# Design review: a nanobody against a bacterial antibiotic biosynthesis monooxygenase

The starting design is a 125-residue nanobody that sits with its CDR2 and CDR3 loops against a strand and neighbouring helices of a bacterial antibiotic biosynthesis monooxygenase.

Target sequence: MDLIVVLTAKDTGNAAVLRELLATQATLSRKEPGCIRFEIFESQTAPGTFIVVERWQSQEALDVHRKAEAITTVYIPKILPLVERTLHVCTVLPGT

Starting design: QVQLVETGGGLVQPGGSLRLSCTASGFTFGLYAMNWVRQAPGKGLEWLSGIDAFISYTYYADSVKGRFTISRDNAKNTLYLQMNSLQPDDTAVYFCAKEKKPNAFHLGDVGSLIWGQGTQVTVSS

Folding the sequences together gives this model.
């Protein structure tokens, strides 16, 4: 299960607090069973834009993640109010 | 083109329940996060609940958390709101609301939404 999440700060002045919150979310998410990849990139060309690259072992692992500490204590209450989110559910292109 | 048609409103006694439905057309329903908002007499729009397009995340305003349940059936292009333990303060016109862009989500932001004509819910003895 491959996900690309683009988070764009509603106010670019929140970039510093978003860095801290996203670092916390990444730390918590990587400890979860079935988390294969959880990386966060900050755009150098679009201020306040963050890209989250996730891979989960299965749909079941992702379903557990939805109710986990990273989502319930950080993402929903603290990150989502500060951003516009765009979600891409992806497949890897064959041969890449 | 975009049409959102709410049904299931009506008169209910305090403590009662209602289930609202919203039938969507004119867009690919499964690509958009959907929301419920309401407008009480003489008040502005209040965001109540939202549901993501692909991942099953649901979100609730504190005023309705634990009493209302949002759900969707993408095969039927239908959004639902189960409302339990209704109180007189829940009296309002209830609107089904769509995000403007596919895959986008703005938690609690009514300004980013397109909504229908609404259905009246009245909670009264």
């Amino acid at each position: 299960m491959d996900l690309i999440v683009v988070l764009t700060a509603k106010d670019t002045g929140n970039a510093a607090v978003l860095r801290e919150l996203l670092a916390t979310q990444a730390t918590l998410s990587r400890k979860e069973p079935g988390c294969i990849r959880f990386e966060i990139f900050e755009s150098q060309t679009a201020p306040g834009t963050f890209i989250v690259v996730e891979r989960w072992q299965s749909q079941e692992a992702l379903d557990v993640h939805r109710k986990a500490e990273a989502i319930t204590t950080v993402y929903i209450p603290k990150i989502l109010p500060l951003v516009e989110r765009t979600l891409h559910v992806c497949t890897v292109l064959p041969g890449t | 083109q975009v049409q959102l048609v709410e049904t299931g409103g009506g008169l209910v006694q305090p403590g009662g329940s209602l289930r609202l439905s919203c039938t969507a057309s004119g867009f690919t329903f499964g690509l958009y996060a959907m929301n419920w908002v309401r407008q009480a007499p003489g008040k502005g729009l209040e965001w109540l609940s939202g549901i993501d397009a692909f991942i099953s995340y649901t979100y609730y305003a504190d005023s309705v958390k634990g009493r209302f349940t949002i759900s969707r059936d993408n095969a039927k292009n239908t959004l639902y709101l189960q409302m339990n333990s209704l109180q007189p303060d829940d009296t309002a016109v209830y609107f089904c609301a769509k995000e403007k862009k596919p895959n986008a989500f703005h938690l609690g932001d009514v300004g980013s939404l397109i909504w229908g004509q609404g259905t009246q819910v009245t909670v009264s003895s």

Numbering is sequential along each chain and follows no antibody scheme. In CDR3, Asn103 and Phe105 form backbone-to-backbone hydrogen bonds with target strand residues Leu87 and Arg85, while His106 rests on target Glu84 and Leu107 on target Leu80 and Pro81. In CDR2, Asp52 makes a salt bridge with target Arg85, and Phe54 and Ile55 cover target Val89 and Leu87. Binder Tyr57 lies against target Arg66 and Ile71, and binder Tyr59 against target Ile76 and Leu80.

All structures and changes in binding described here are predictions, not measurements. Each mutant is compared with the working design, the best variant up to that point.

## 1. Tyr59Arg

Tyr59Arg in CDR2 is predicted to be deleterious. The tyrosine lies on target Ile76 and Leu80, nonpolar residues that probably suit a ring better than a charged group. The mutant cannot be placed reliably, so its own contacts are unknown.

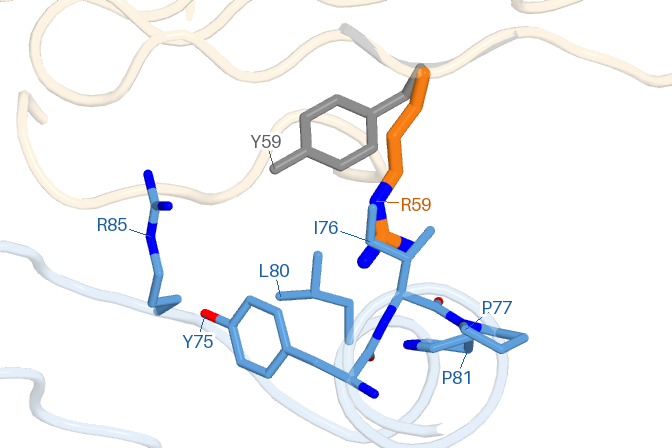
Tyr59Arg laid onto the earlier pose, with the old side chain gray, the new one orange, and target residues including Ile76, Leu80 and Arg85 blue. Only one of the repeated predictions is pictured each time, with dashes for its possible hydrogen bonds; a bond that most other predictions lack is treated as absent in the text.

## 2. Ala104Ser

With Ala104Ser in CDR3, predicted affinity rises. Alanine only grazes target Glu84 and Arg85, whereas serine hydrogen-bonds to Glu84. A small hydroxyl plausibly gives this acidic strand residue a partner while needing little extra room. Ser104 joins the working design.

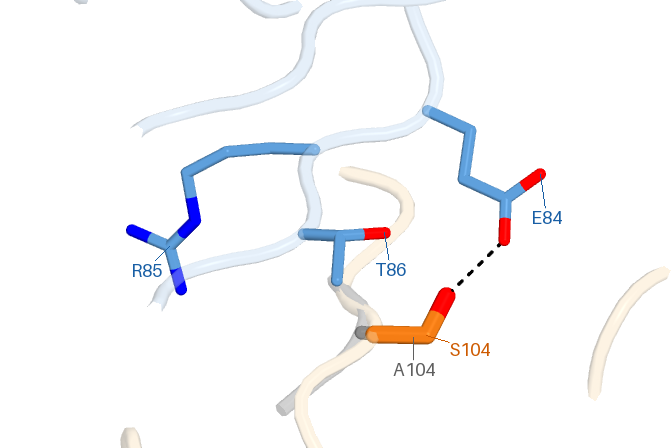
Ala104Ser beside target Glu84, Arg85 and Thr86.

## 3. Phe105Asp

Phe105Asp in CDR3 is predicted to be strongly deleterious. Phenylalanine pairs its backbone with that of target Arg85, and the mutant has no dependable pose. Aspartate could in principle make the same bond, so the cost may come from losing the ring or bringing negative charge near target Glu84.

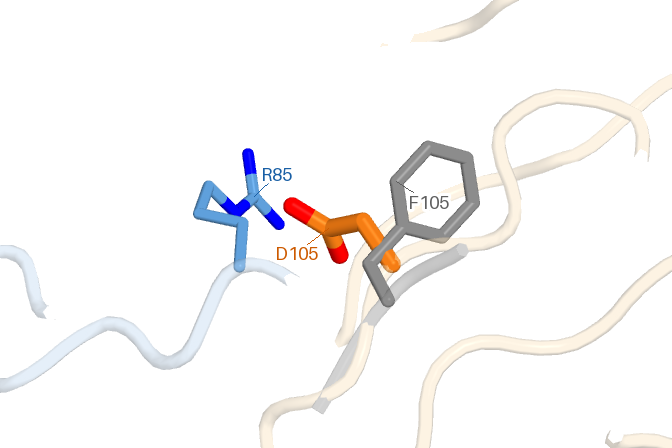
Phe105Asp laid onto the earlier pose, with target Arg85.

## 4. Asp52Trp

Predicted affinity falls sharply with Asp52Trp in CDR2. A bulky, neutral indole cannot replace the salt bridge from aspartate to target Arg85. Loss of that charge pair is a likely cause, although the mutant's placement is uncertain.

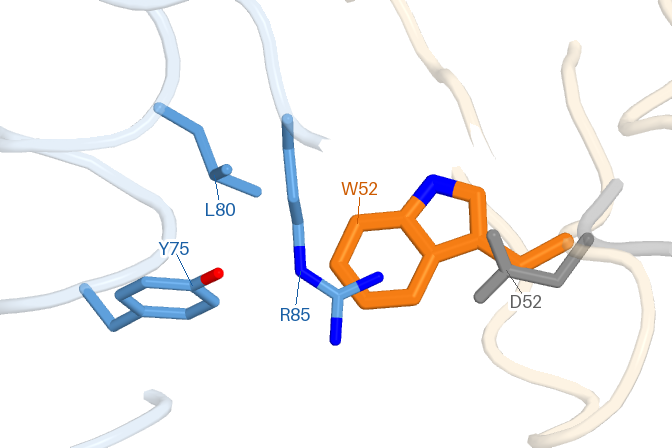
Asp52Trp with target Tyr75, Leu80 and Arg85.

## 5. Tyr59Phe/Asn103Ser

The pair Tyr59Phe/Asn103Ser is predicted to be deleterious. It removes the hydroxyl from the ring lying on target Ile76 and Leu80, and shortens the residue whose backbone pairs with target Leu87. No trustworthy pose emerges, and the effects of the two mutations cannot be separated.

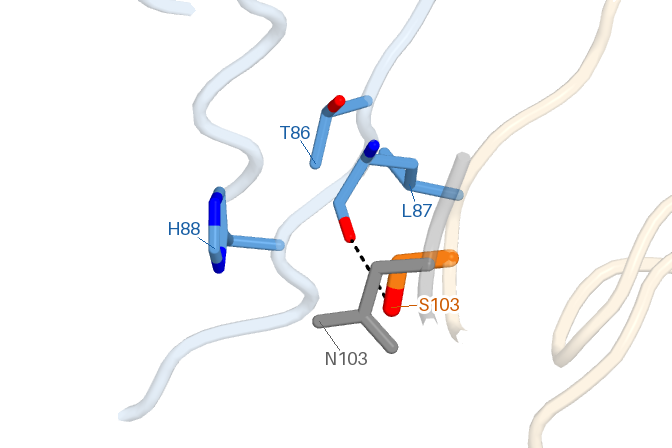
Asn103Ser with target Thr86, Leu87 and His88.

## 6. Ile55Leu/Leu107Gln

Ile55Leu/Leu107Gln lowers predicted affinity. In the working design, Ile55 touches target Leu87, and Leu107 touches target Leu80 and Pro81. A polar amide may suit the latter patch poorly, but with two mutations and an unresolved pose this remains an inference.

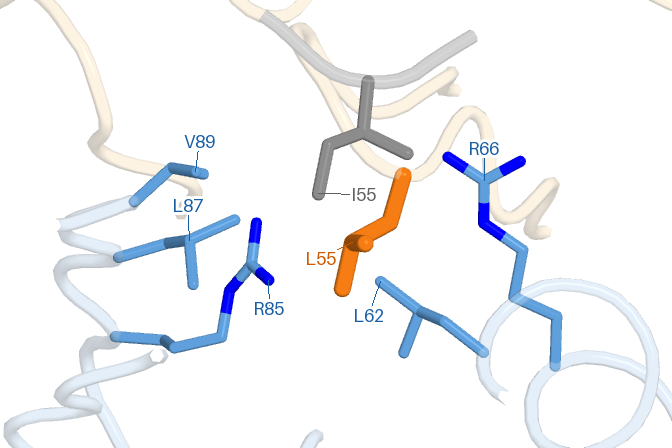
Ile55Leu with target Leu62, Arg66, Arg85, Leu87 and Val89.

## 7. Lys101Tyr

Lys101Tyr in CDR3 brings a large fall in predicted affinity. In the working design, the lysine forms a salt bridge with target Glu84. The mutant's geometry is unclear, but tyrosine carries no positive charge, which suggests that this pairing matters.

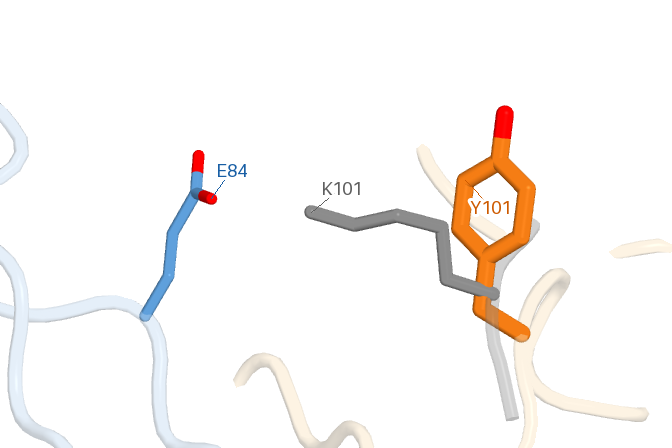
Lys101Tyr beside target Glu84.

## 8. Leu107Tyr

Leu107Tyr in CDR3 is predicted to be beneficial. Tyrosine keeps leucine's contacts with target Leu80 and Pro81, extends to target Ile76, and adds a backbone hydrogen bond to target Lys10. The larger ring seems to cover this nonpolar patch more fully. Tyr107 is carried forward alongside Ser104.

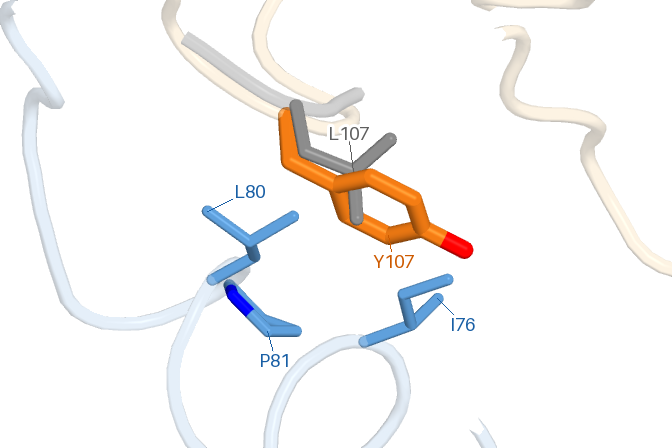
Leu107Tyr with target Ile76, Leu80 and Pro81.

## 9. Tyr57Asn/Ser104Tyr

Predicted affinity falls with Tyr57Asn/Ser104Tyr. Binder Asn57 still touches target Arg66, and Tyr104 both hydrogen-bonds to target Glu84 and leans on it. Elsewhere, binder Ile55 gains packing and a backbone hydrogen bond with Arg66, while Phe105 loses its packing against target Arg85 and Tyr107 leaves target Ile76. These CDR3 losses may outweigh the gains, but neither mutation can be singled out.

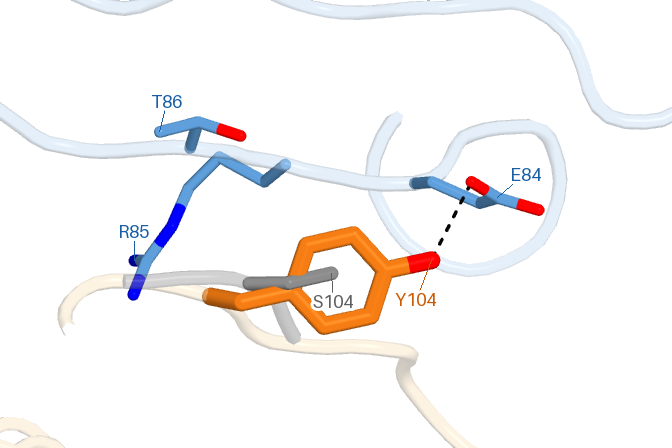
Ser104Tyr beside target Glu84, Arg85 and Thr86.

## 10. Tyr57Leu

Tyr57Leu in CDR2 is predicted to be deleterious. Both side chains rest on Arg66 in a target helix, so the contacts do not explain the difference. One possibility is that an aromatic face suits arginine's flat, charged group better than an aliphatic branch does.

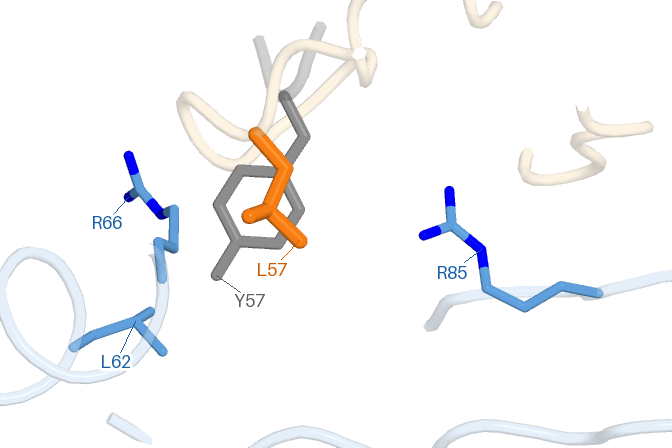
Tyr57Leu with target Leu62, Arg66 and Arg85.

## 11. Tyr59Ala

With Tyr59Ala, predicted affinity falls steeply. In the working design, Tyr59 covers target Ile76 and Leu80 and also hydrogen-bonds to target Arg85. A methyl group can replace little of this, and the mutant finds no convincing placement. The loss fits a need for a large side chain, with the arginine mutant suggesting that size alone is insufficient.

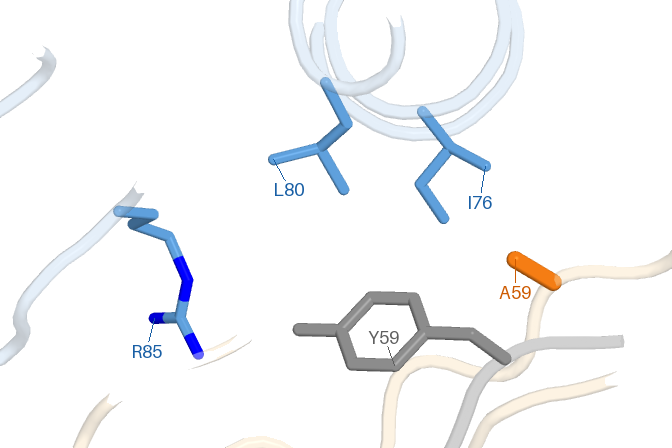
Tyr59Ala with target Ile76, Leu80 and Arg85.

## 12. Phe105Trp/Tyr107Gln

Phe105Trp/Tyr107Gln is predicted to be strongly deleterious. It enlarges the ring lying against target Arg85 and removes the one spanning target Ile76, Leu80 and Pro81. Either change could unsettle CDR3, and the modelled complex is too uncertain to show which contacts survive.

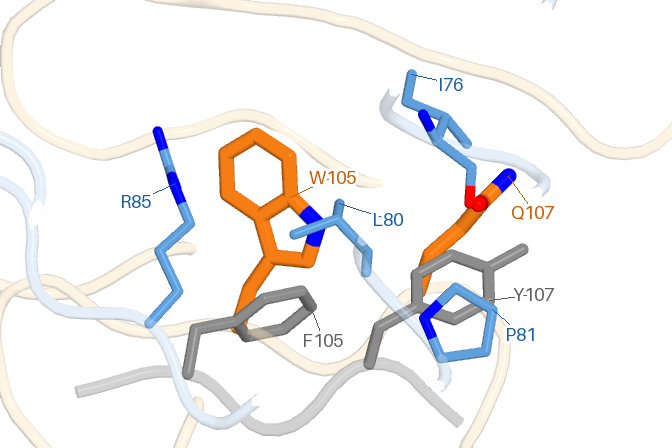
Phe105Trp/Tyr107Gln with target Ile76, Leu80, Pro81 and Arg85.

## 13. Asn103Thr

Asn103Thr in CDR3 lowers predicted affinity. The backbone pairing with target Leu87 persists, so the contacts offer no explanation. Asparagine may favor the local loop shape, an idea also compatible with the double mutant carrying Ser103.

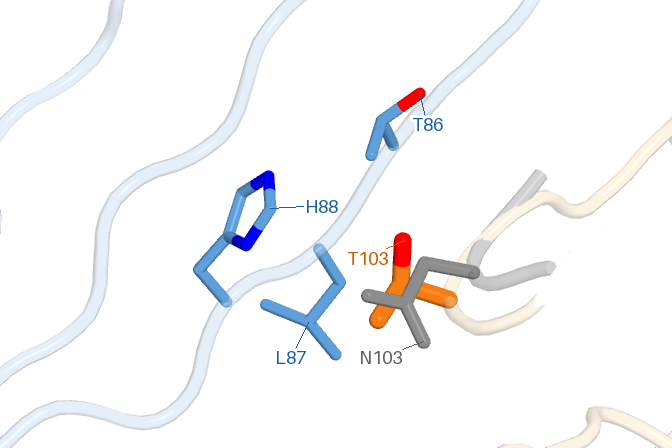
Asn103Thr with target Thr86, Leu87 and His88.

## 14. Asp109Tyr

Asp109Tyr in CDR3 is predicted to be deleterious. Aspartate only brushes target Lys10, and tyrosine makes no consistent target contact. However, binder Ser104 loses its hydrogen bond to target Glu84, suggesting that a peripheral residue can help position the rest of the loop.

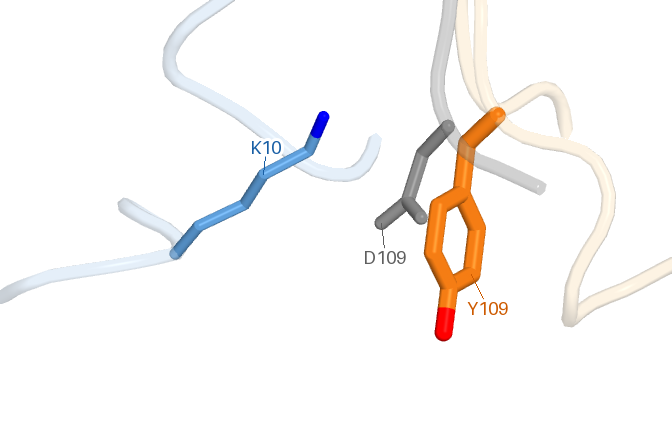
Asp109Tyr with target Lys10.

## 15. Asp52Arg

Predicted affinity falls sharply with Asp52Arg. The mutation replaces the acidic partner of target Arg85 with another positive charge. No reliable pose is available, but the lost salt bridge is the likely cause, as with tryptophan, and repulsion may add to it.

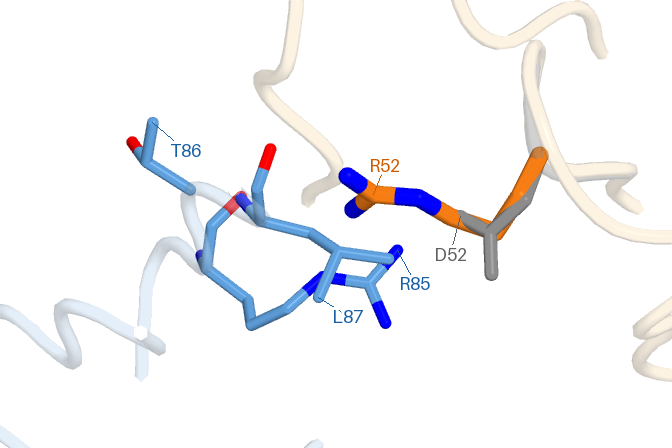
Asp52Arg laid onto the earlier pose, with target Arg85, Thr86 and Leu87.

## 16. Tyr57Gln/Phe105Trp

Tyr57Gln/Phe105Trp is predicted to be highly deleterious. Binder Gln57 still meets target Arg66, and Trp105 keeps both the backbone bond and the packing with target Arg85. Binder Ile55 even gains contact with Arg66, and His106 a hydrogen bond to target Glu84. The contacts leave the result unexplained. Both mutants containing Trp105 fare very poorly, but neither isolates it.

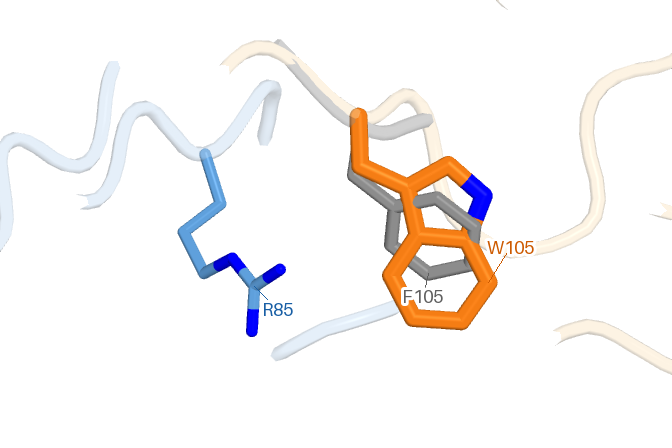
Phe105Trp beside target Arg85.

## 17. Phe54Pro/Ile55Leu

With Phe54Pro/Ile55Leu in CDR2, predicted affinity rises. Phe54 touches only target Val89, whereas proline also reaches target Leu87. Leu55 keeps the contacts that Ile55 has with both in the working design. Binder Asp52 now also nestles against target Arg85, and Asn103 gains a hydrogen bond to the backbone of Leu87. A stiffer, reshaped loop may sit better on the strand, although the credit belongs to the pair. Both mutations enter the working design.

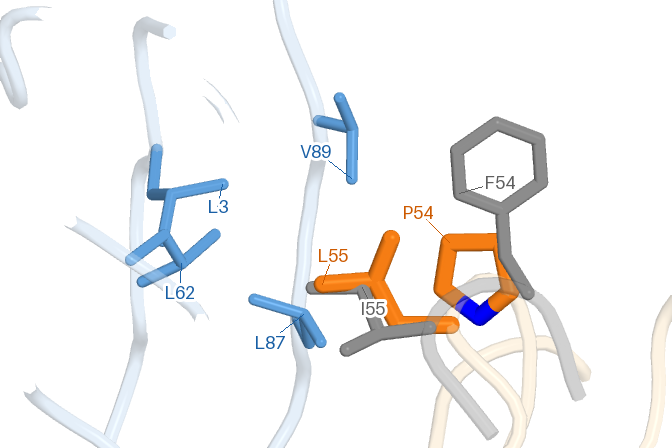
Phe54Pro/Ile55Leu with target Leu3, Leu62, Leu87 and Val89.

## 18. Asp52Tyr

Asp52Tyr is predicted to be strongly deleterious. Tyrosine lies against target Arg85 and Leu87 and hydrogen-bonds to the Leu87 backbone, but the salt bridge is gone and binder Pro54 loses contact with target Leu87 and Val89. The new contacts apparently cannot make up for the missing charge and the disturbed packing.

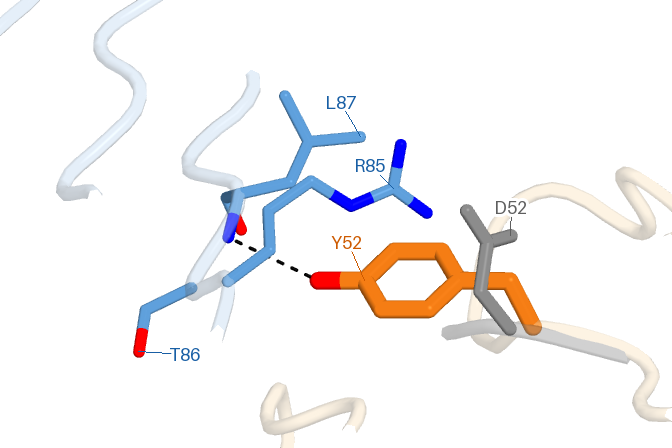
Asp52Tyr with target Arg85, Thr86 and Leu87.

## The final design and what the target wants

The best design in the series carries Phe54Pro/Ile55Leu/Ala104Ser/Leu107Tyr. Its predicted affinity is far higher than that of the starting design, and its interface is modelled with confidence.

Final design: QVQLVETGGGLVQPGGSLRLSCTASGFTFGLYAMNWVRQAPGKGLEWLSGIDAPLSYTYYADSVKGRFTISRDNAKNTLYLQMNSLQPDDTAVYFCAKEKKPNSFHYGDVGSLIWGQGTQVTVSS

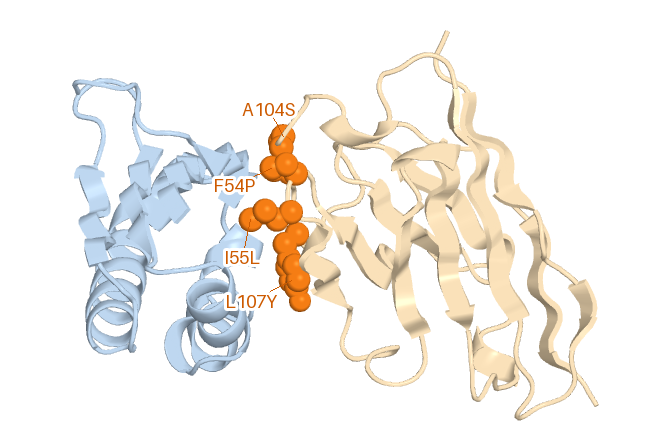
The final complex, with the target pale blue, the binder pale orange, and side chains that differ from the start as orange spheres.

The predictions favor a binder that pairs its backbone with the target strand through positions 103 and 105 and complements the strand's charges. Binder Asp52 faces target Arg85 and binder Lys101 faces target Glu84, and every replacement tried at either carries a large predicted cost. Serine, a small hydrogen-bond donor, is preferred over alanine at position 104. Side chains also appear to matter where the bond comes from the backbone, with asparagine favored at 103 and phenylalanine at 105.

Around this polar centre, the predictions favor well-fitted packing: binder Pro54 and Leu55 together over target Leu87 and Val89, tyrosines at 59 and 107 across the target's Ile76, Leu80 and Pro81 patch, and Tyr57 against target Arg66. In the final model, Tyr59 also hydrogen-bonds to target Arg66 and Arg85, while Tyr107 keeps its backbone bond to target Lys10 but no longer reaches Ile76.

The predictions argue against trading either salt bridge for bulk, removing the rings at binder positions 57, 59 or 105, and placing tyrosine at 109. Glutamine at 107 and tryptophan at 105 also look unfavorable, though that evidence comes only from double mutants.